# Substitutions in a minibinder against a phage gp6-like head-tail connector protein

The target, a phage gp6-like head-tail connector protein from Bacilli: MNLNEELLPSVKGTLGVTWTHRDKDILEMIDEGIAFLESRASPLYFSFDDKNNVARSSRKLLKEYCRYAWAGTAAYFENDYRSDILNLQITAASFERSRPK

The starting binder, 88 residues long: NKTKKEVKKNGKKIVKAQSDSLEVLLKDESKDERKKAIKNFFDIGKIDDKKDIKLLVKVLKKKAKESDDELSKIFSKYAKFIEKEFLN

Backbone model:
């Protein structure tokens, strides 16, 4: 199962969606959200198999990105979530510092 | 506009600069070295207005409260230094 398909149920839960006929559109939004977040901090982790604070923060922000994109308001996401994006950057930086080299 | 590879390059620059800044604080480098590292982080992250700097300090203080031991100390030191040197 690819990452976007793994994340789909969680994102659908955030959107309040139980049907499947627009799953392709939601998968595209997940892809766009991952790309956006990776432009601000990398490496990031999103899988539920990733047991670290970067993954928890990344998944939280991805769901919020998708909520904005679903409402047609993705352009406002970065400004509204500026503080959380800074938090993601710091979390990713401290995780990267602590990784075995 | 940008490819996925190019998008990840920007994120890597940001995280590397922030990781390097944390290392400078850990090693008790001179005040000048610490300011330089933080200015570099600001430049790469496009954090140059006081609104963004205040948000970063807020984030660091919150992270200090949520973190154990070493990380709490680092985030507190980082927040206090930025507040003193960039927000007077």
């Amino acid at each position: 199962m690819n990452l976007n398909e793994e994340l789909l149920p969680s994102v659908k839960g955030t959107l309040g969606v139980t049907w499947t006929h627009r799953d392709k559109d939601i998968l595209e939004m997940i892809d766009e959200g991952i790309a956006f977040l990776e432009s601000r901090a990398s490496p990031l982790y999103f899988s539920f198999d990733d047991k670290n604070n970067v993954a928890r923060s990344s998944r939280k922000l991805l769901k919020e990105y998708c909520r904005y994109a679903w409402a047609g308001t993705a352009a406002y996401f970065e400004n509204d979530y500026r503080s959380d994006i800074l938090n993601l950057q710091i979390t990713a930086a401290s995780f990267e510092r602590s990784r075995p080299k | 506009n940008k490819t996925k590879k190019e998008v990840k390059k920007n994120g890597k620059k940001i995280v590397k600069a922030q990781s390097d800044s944390l290392e400078v604080l850990l090693k008790d480098e001179s005040k000048d070295e610490r300011k330089k590292a933080i200015k570099n982080f600001f430049d790469i992250g496009k954090i140059d207005d006081k609104k963004d700097i205040k948000l970063l300090v807020k984030v660091l203080k919150k992270k200090a409260k949520e973190s154990d031991d070493e990380l709490s100390k680092i985030f507190s030191k980082y927040a206090k230094f930025i507040e003193k040197e960039f927000l007077n």

The site centres on a target helix running from Arg82 to Arg97, with hydrophobic Leu86, Ile90 and Ala93 between those charged ends. Binder helix 3 covers the Arg82 end, while helix 1 covers the other and reaches the target loop at Ser42. All structures and binding outcomes here are computed, not measured.

## Helix 1 and its surroundings

The first mutant changes valine 7 to glutamine, lysine 8 to arginine, valine 15 to histidine and leucine 56 to methionine. Val7 grazes target Glu38, Lys8 has no steady partner, Val15 meets target Ser42 and Glu96, and Leu56 meets target Ile90. The mutant is predicted to perform worse than the start. Arg8 gains a salt bridge to target Glu38 and His15 a hydrogen bond to target Ser42, but binder Lys63 loses its bond to target Asn87. Such losses may outweigh the gains.

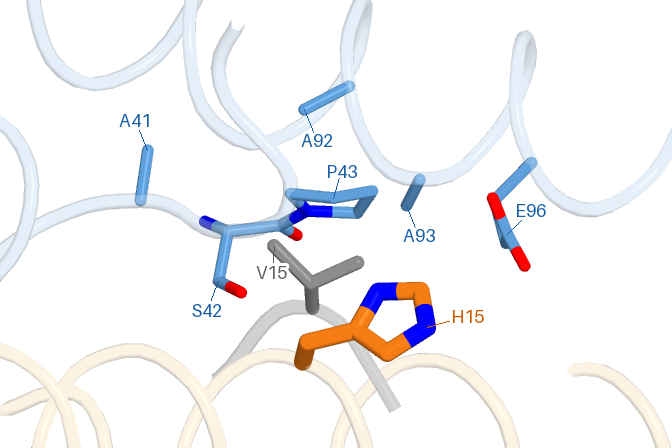
Valine 15 to histidine near target Ser42, Ala93 and Glu96, with the old side chain gray, the new one orange and target residues blue. Here and below, any dashes link polar atoms that lie close in one sampled model; the text goes by what most predictions agree on, which may be fewer bonds.

Next come lysine 4 to alanine, asparagine 10 to tyrosine, glycine 45 to aspartate and aspartate 52 to glutamate. The first two lack steady contacts, while Gly45 brushes target Arg82 and Asp52 forms a salt bridge with it. Recognition is expected to deteriorate sharply. No reliable pose emerges to show why.

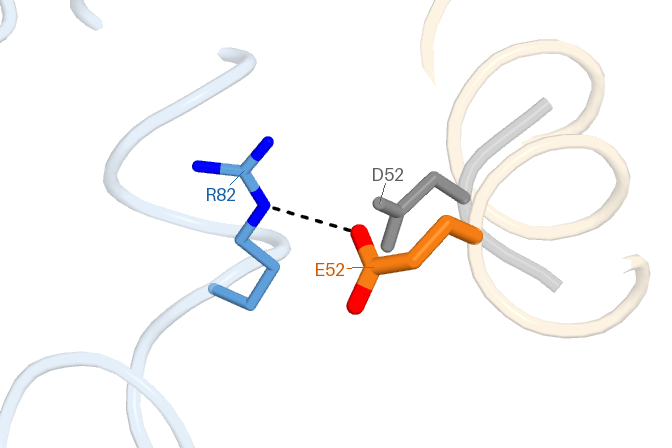
Aspartate 52 to glutamate beside target Arg82.

Leucine 22 to methionine is paired with leucine 71 to valine. Leu22 rests on target Ala93 and Ser94, and Leu71 just reaches target Arg97. The binder is predicted to hold the target more firmly, making this the best design so far. Both new side chains touch only lightly, but binder Asn10 now bonds to the backbone of target Ser39 and Val15 meets target Ala93, so helix 1 may sit better.

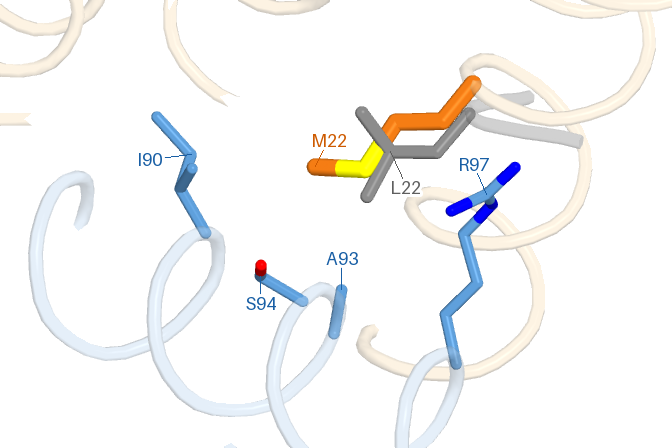
Leucine 22 to methionine near target Ile90, Ala93, Ser94 and Arg97.

On that background, lysine 2 to serine alters a loop residue with no steady target contact. The modelled complex is far more stable, and Ser2 is carried forward. It has no steady partner either, and some packing elsewhere disappears, so the contacts don't explain the gain.

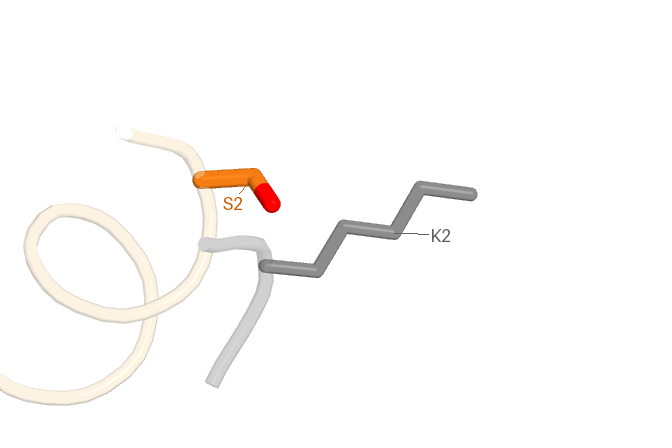
Lysine 2 to serine, with no target residue close enough to draw.

Glycine 11 to alanine adds a methyl group where helix 1 makes backbone-to-backbone hydrogen bonds with target Ser39 and Ser42. Predicted affinity drops steeply. Ala11 touches target Ser39, Arg40 and Ala41, but those bonds vanish, as does the one from binder Asn10. Even a methyl probably holds the backbones apart.

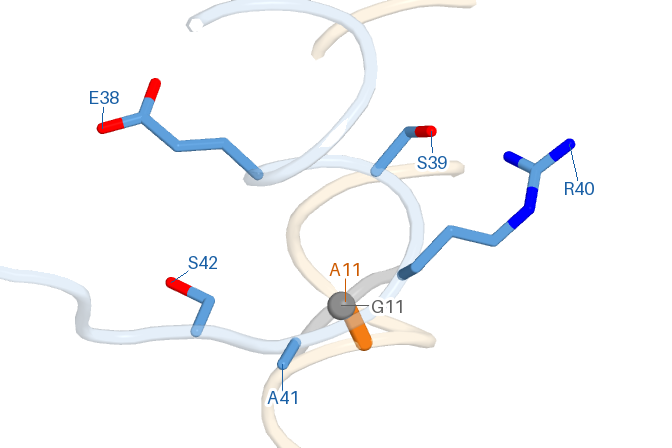
Glycine 11 to alanine against target Glu38 through Ser42.

## Around target Arg82, Leu86 and Ile90

Leucine 55 to phenylalanine enlarges a helix 3 residue lying against target Arg82. Computed binding goes far down, with no dependable pose. The rigid ring may not fit where leucine does.

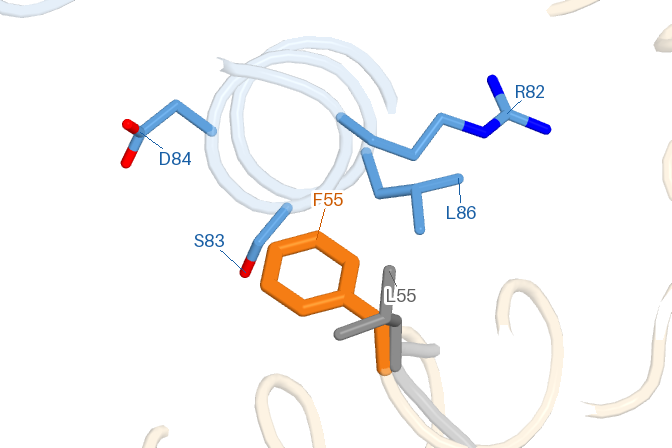
Leucine 55 to phenylalanine, overlaid on the earlier pose near target Arg82, Ser83 and Leu86.

Leucine 60 to phenylalanine comes with lysine 63 to histidine. Both original residues touch target Ile90, and Lys63 also hydrogen-bonds to target Asn87 and Thr91. This mutant is predicted to perform far worse than the best design so far, and its placement is uncertain. Histidine may lack lysine's reach, or phenylalanine may crowd the interface.

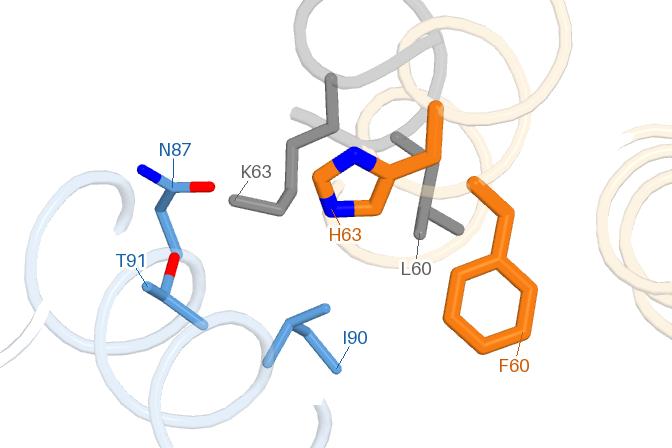
Lysine 63 to histidine and leucine 60 to phenylalanine near target Asn87, Ile90 and Thr91.

Leucine 55 to phenylalanine returns at target Arg82, now with valine 59 to isoleucine, where valine contacts target Ser83 and Asn87. Recognition is expected to deteriorate greatly, with no trustworthy pose. Phe55 does that alone, so we learn little about Ile59.

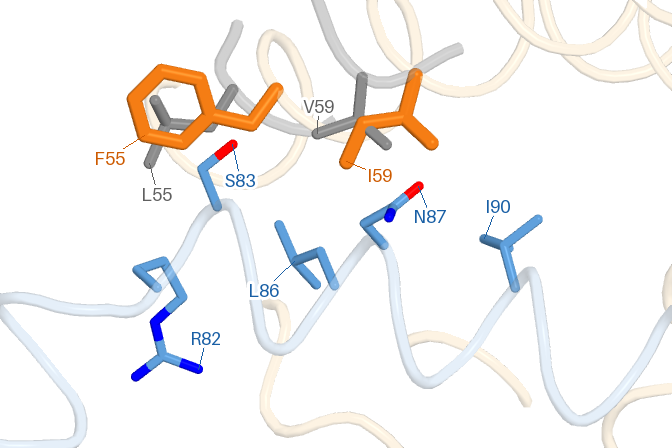
Valine 59 to isoleucine and leucine 55 to phenylalanine near target Arg82, Leu86 and Asn87.

Another mutant combines glycine 11 to alanine, isoleucine 14 to valine, glutamate 23 to aspartate and valine 59 to isoleucine. Beyond the Gly11 and Val59 contacts above, Ile14 leans on target Arg40 and Gln89, and Glu23 pairs with target Arg97. The modelled complex is far less stable and has no clear arrangement. Ala11 could be enough to explain this.

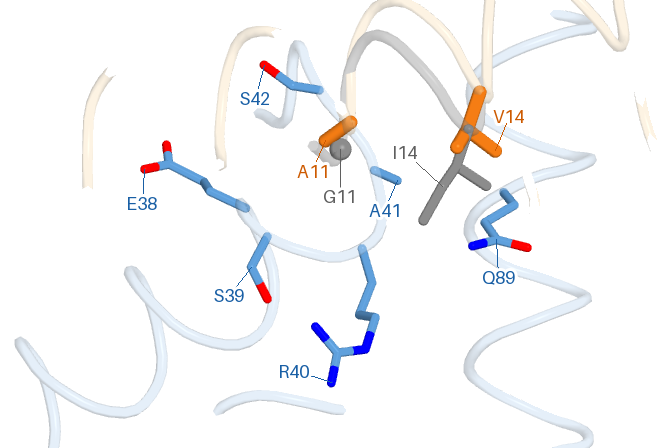
Glycine 11 to alanine and isoleucine 14 to valine near target Ser39, Arg40, Ser42 and Gln89.

Leucine 56 to phenylalanine replaces a side chain that only skims target Leu86 and Ile90. Predicted affinity falls a long way, although the ring packs against both. Binder Val7 loses touch with target Glu38, so the added bulk may shift the binder.

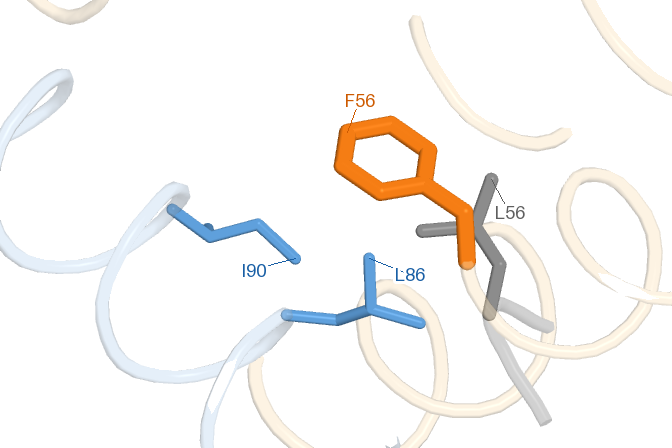
Leucine 56 to phenylalanine beside target Leu86 and Ile90.

## Helix 2

Phenylalanine 41 to glycine removes a ring that hardly reaches target Gln89. Computed binding goes down sharply, leaving no reliable pose. The ring probably supports the binder's own fold, and glycine also tends to weaken helices.

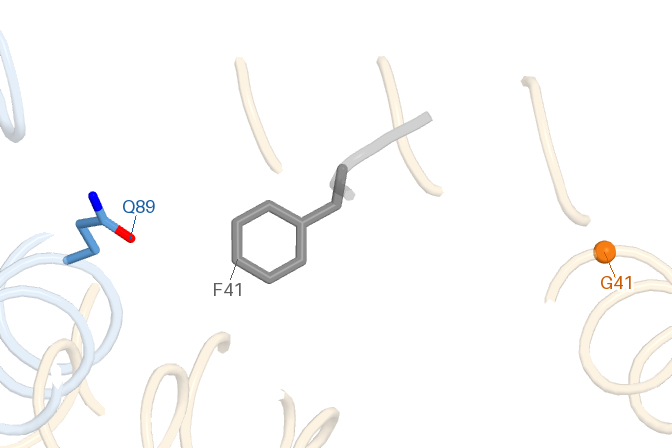
Phenylalanine 41 to glycine, overlaid on the earlier pose near target Gln89.

Glycine 45 to aspartate, now alone, changes a residue whose backbone hydrogen-bonds to target Arg82. It is predicted to perform far worse than the best design so far, with no settled pose. An acid near arginine sounds attractive, but this spot may need glycine's small size or backbone freedom.

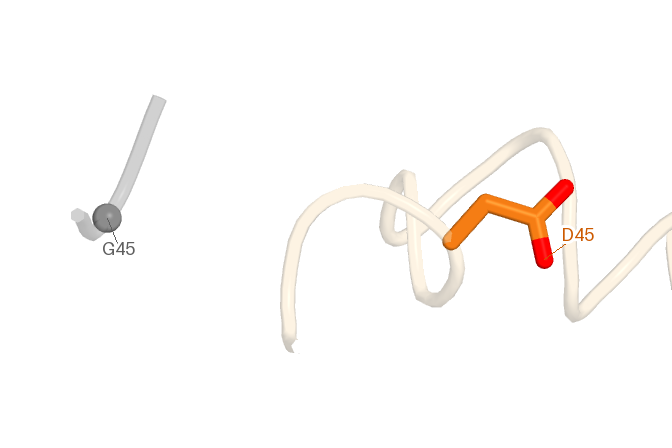
Glycine 45 to aspartate, overlaid on the earlier pose with no target residue close enough to draw.

## Across helices 1 and 3

Valine 15 to isoleucine and glutamine 18 to lysine join leucine 60 to isoleucine and lysine 63 to arginine. Val15 sits among target Ala41, Ala92 and Ala93, and the other three touch target Ile90. Recognition is expected to deteriorate severely. Without a credible pose, crowding at position 15 and a misplaced charge at 18 are only guesses.

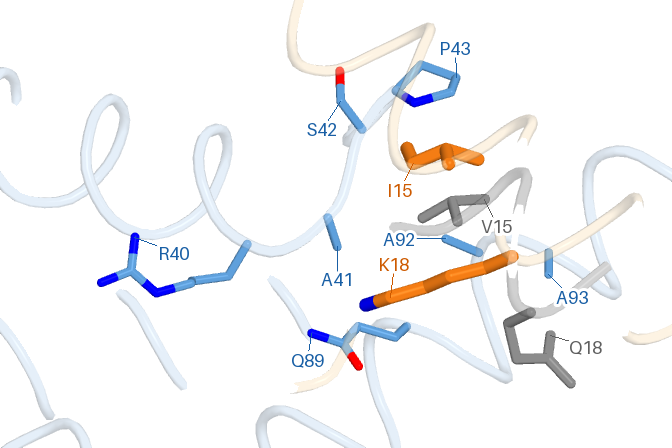
Valine 15 to isoleucine and glutamine 18 to lysine, overlaid on the earlier pose near target Ala41, Gln89, Ala92 and Ala93.

Lysine 8 to methionine removes a positive charge that now lies against target Glu38. The binder is predicted to hold the target much less firmly. Met8 finds no steady partner, and lost electrostatic attraction may contribute.

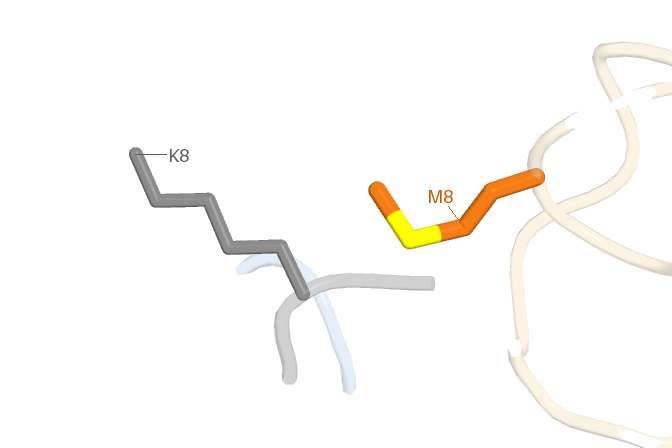
Lysine 8 to methionine, with the old binder overlaid on the new pose and no target residue close enough to draw.

Next are valine 7 to leucine, lysine 8 to serine, lysine 46 to glutamate and valine 59 to tyrosine. Val7 and Lys8 meet the target around Glu38, the backbone of loop residue Lys46 bonds to target Arg82, and Val59 touches target Ser83 and Asn87. The modelled complex is much less stable, its geometry unresolved. Tyrosine's bulk and the loss of Lys8 are both plausible causes.

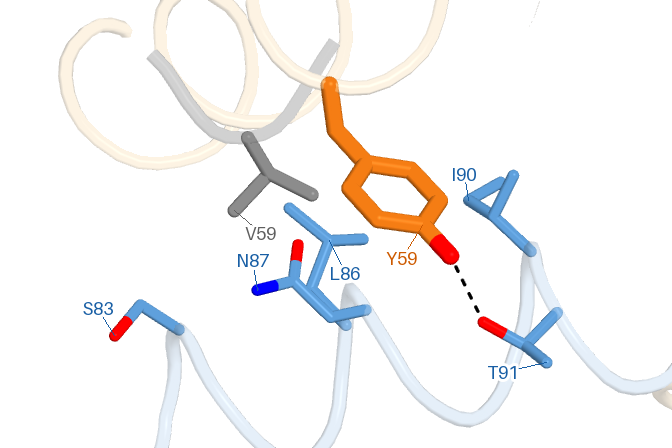
Valine 59 to tyrosine near target Ser83, Leu86, Asn87 and Ile90.

Asparagine 10 to histidine, isoleucine 14 to serine, aspartate 52 to tyrosine and lysine 63 to phenylalanine replace partners of target Ser39, Arg40, Arg82 and Asn87, respectively. Predicted affinity plunges, and no convincing pose remains. Tyrosine cannot keep the salt bridge, nor phenylalanine the side-chain hydrogen bonds, which may be part of the reason.

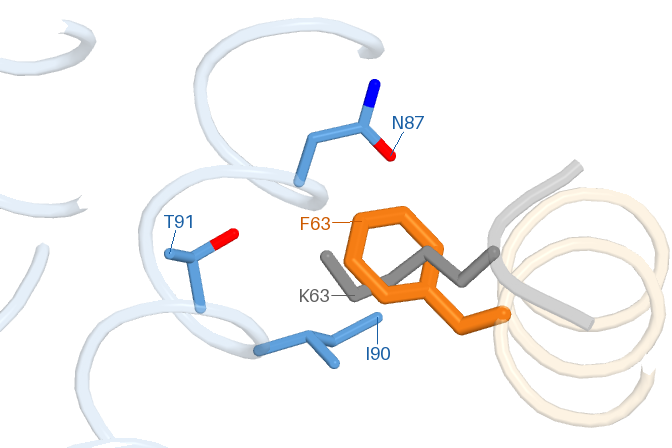
Lysine 63 to phenylalanine near target Asn87, Ile90 and Thr91.

Lysine 8 to methionine reappears with isoleucine 14 to glutamate, leucine 56 to glutamate and lysine 63 to arginine. Their target contacts include Glu38, Gln89, Leu86 and Thr91, respectively. Computed binding goes far down, again without a dependable pose. Met8 could suffice, and acids at two hydrophobic positions may add to the cost.

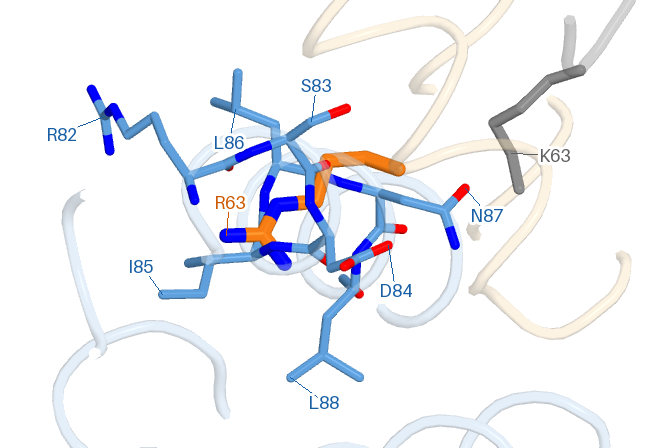
Lysine 63 to arginine, overlaid on the earlier pose with target Arg82 through Leu88.

Lysine 5 to glutamate comes with valine 7 to methionine, glutamine 18 to leucine and isoleucine 47 to valine. Lys5 has no steady partner, Val7 touches target Ala35, Glu38 and Ser39, Gln18 meets target Ile90, and Ile47 meets target Leu86. The mutant is predicted to perform better than the best design so far and replaces it. Leu18 spans target Gln89, Ile90 and Ala93, Met7 keeps target Ala35 and Ser39, and binder Lys4 gains a salt bridge to target Asp31. Glu5 and Val47 make little or no contact. Leucine plausibly suits that hydrophobic patch, but no mutant isolates its effect.

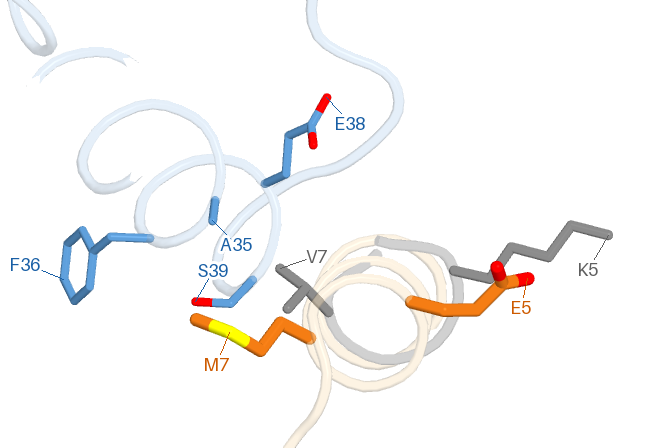
Valine 7 to methionine and lysine 5 to glutamate, with target Ala35, Phe36, Glu38 and Ser39.

Asparagine 10 to tyrosine, now alone, replaces a residue hydrogen-bonded to the backbone of target Ser39. Recognition is expected to continue about unaltered, so Asn10 stays. Tyr10 only brushes target Ser39 and Arg40, suggesting that the bond is dispensable.

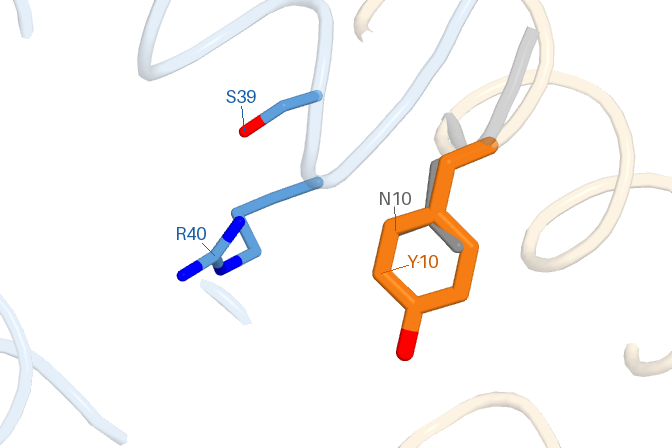
Asparagine 10 to tyrosine beside target Ser39 and Arg40.

## The whole interface

The best design overall carries Ser2, Glu5, Met7, Leu18, Met22, Val47 and Val71, and is predicted to bind far better than the start.

Its sequence: NSTKEEMKKNGKKIVKALSDSMEVLLKDESKDERKKAIKNFFDIGKVDDKKDIKLLVKVLKKKAKESDDEVSKIFSKYAKFIEKEFLN

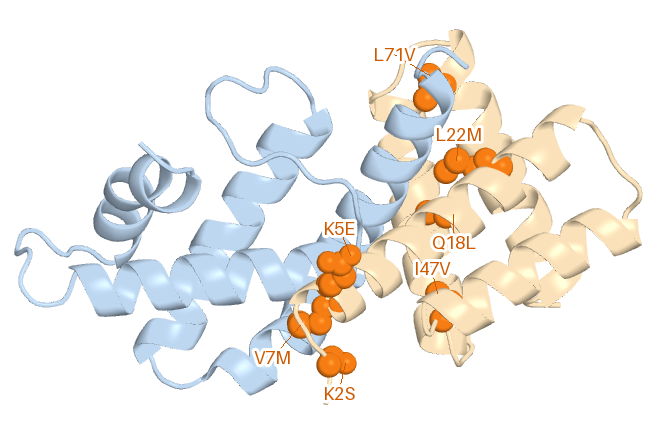
The final complex, with the target pale blue, the binder pale orange and side chains that differ from the start as orange spheres.

The predictions favor glycine at binder position 11, for a close backbone approach to target Ser39 and Ser42. They favor nonaromatic hydrophobic side chains at binder positions 14, 15, 18, 22, 55, 56, 59 and 60, covering the target around Leu86, Ile90 and Ala93, although only 55 and 56 are tested singly. Polar partners frame this patch: binder Lys4, Glu23 and Asp52 pair with target Asp31, Arg97 and Arg82, and binder Lys63 bonds to target Asn87 and Thr91.

They also favor keeping binder Ser2, Lys8, Phe41 and Gly45, whose importance is easy to miss from contacts alone. They disfavor even a methyl at position 11 and phenylalanine at 55 or 56, so extra packing is not by itself a reason to expect tighter binding.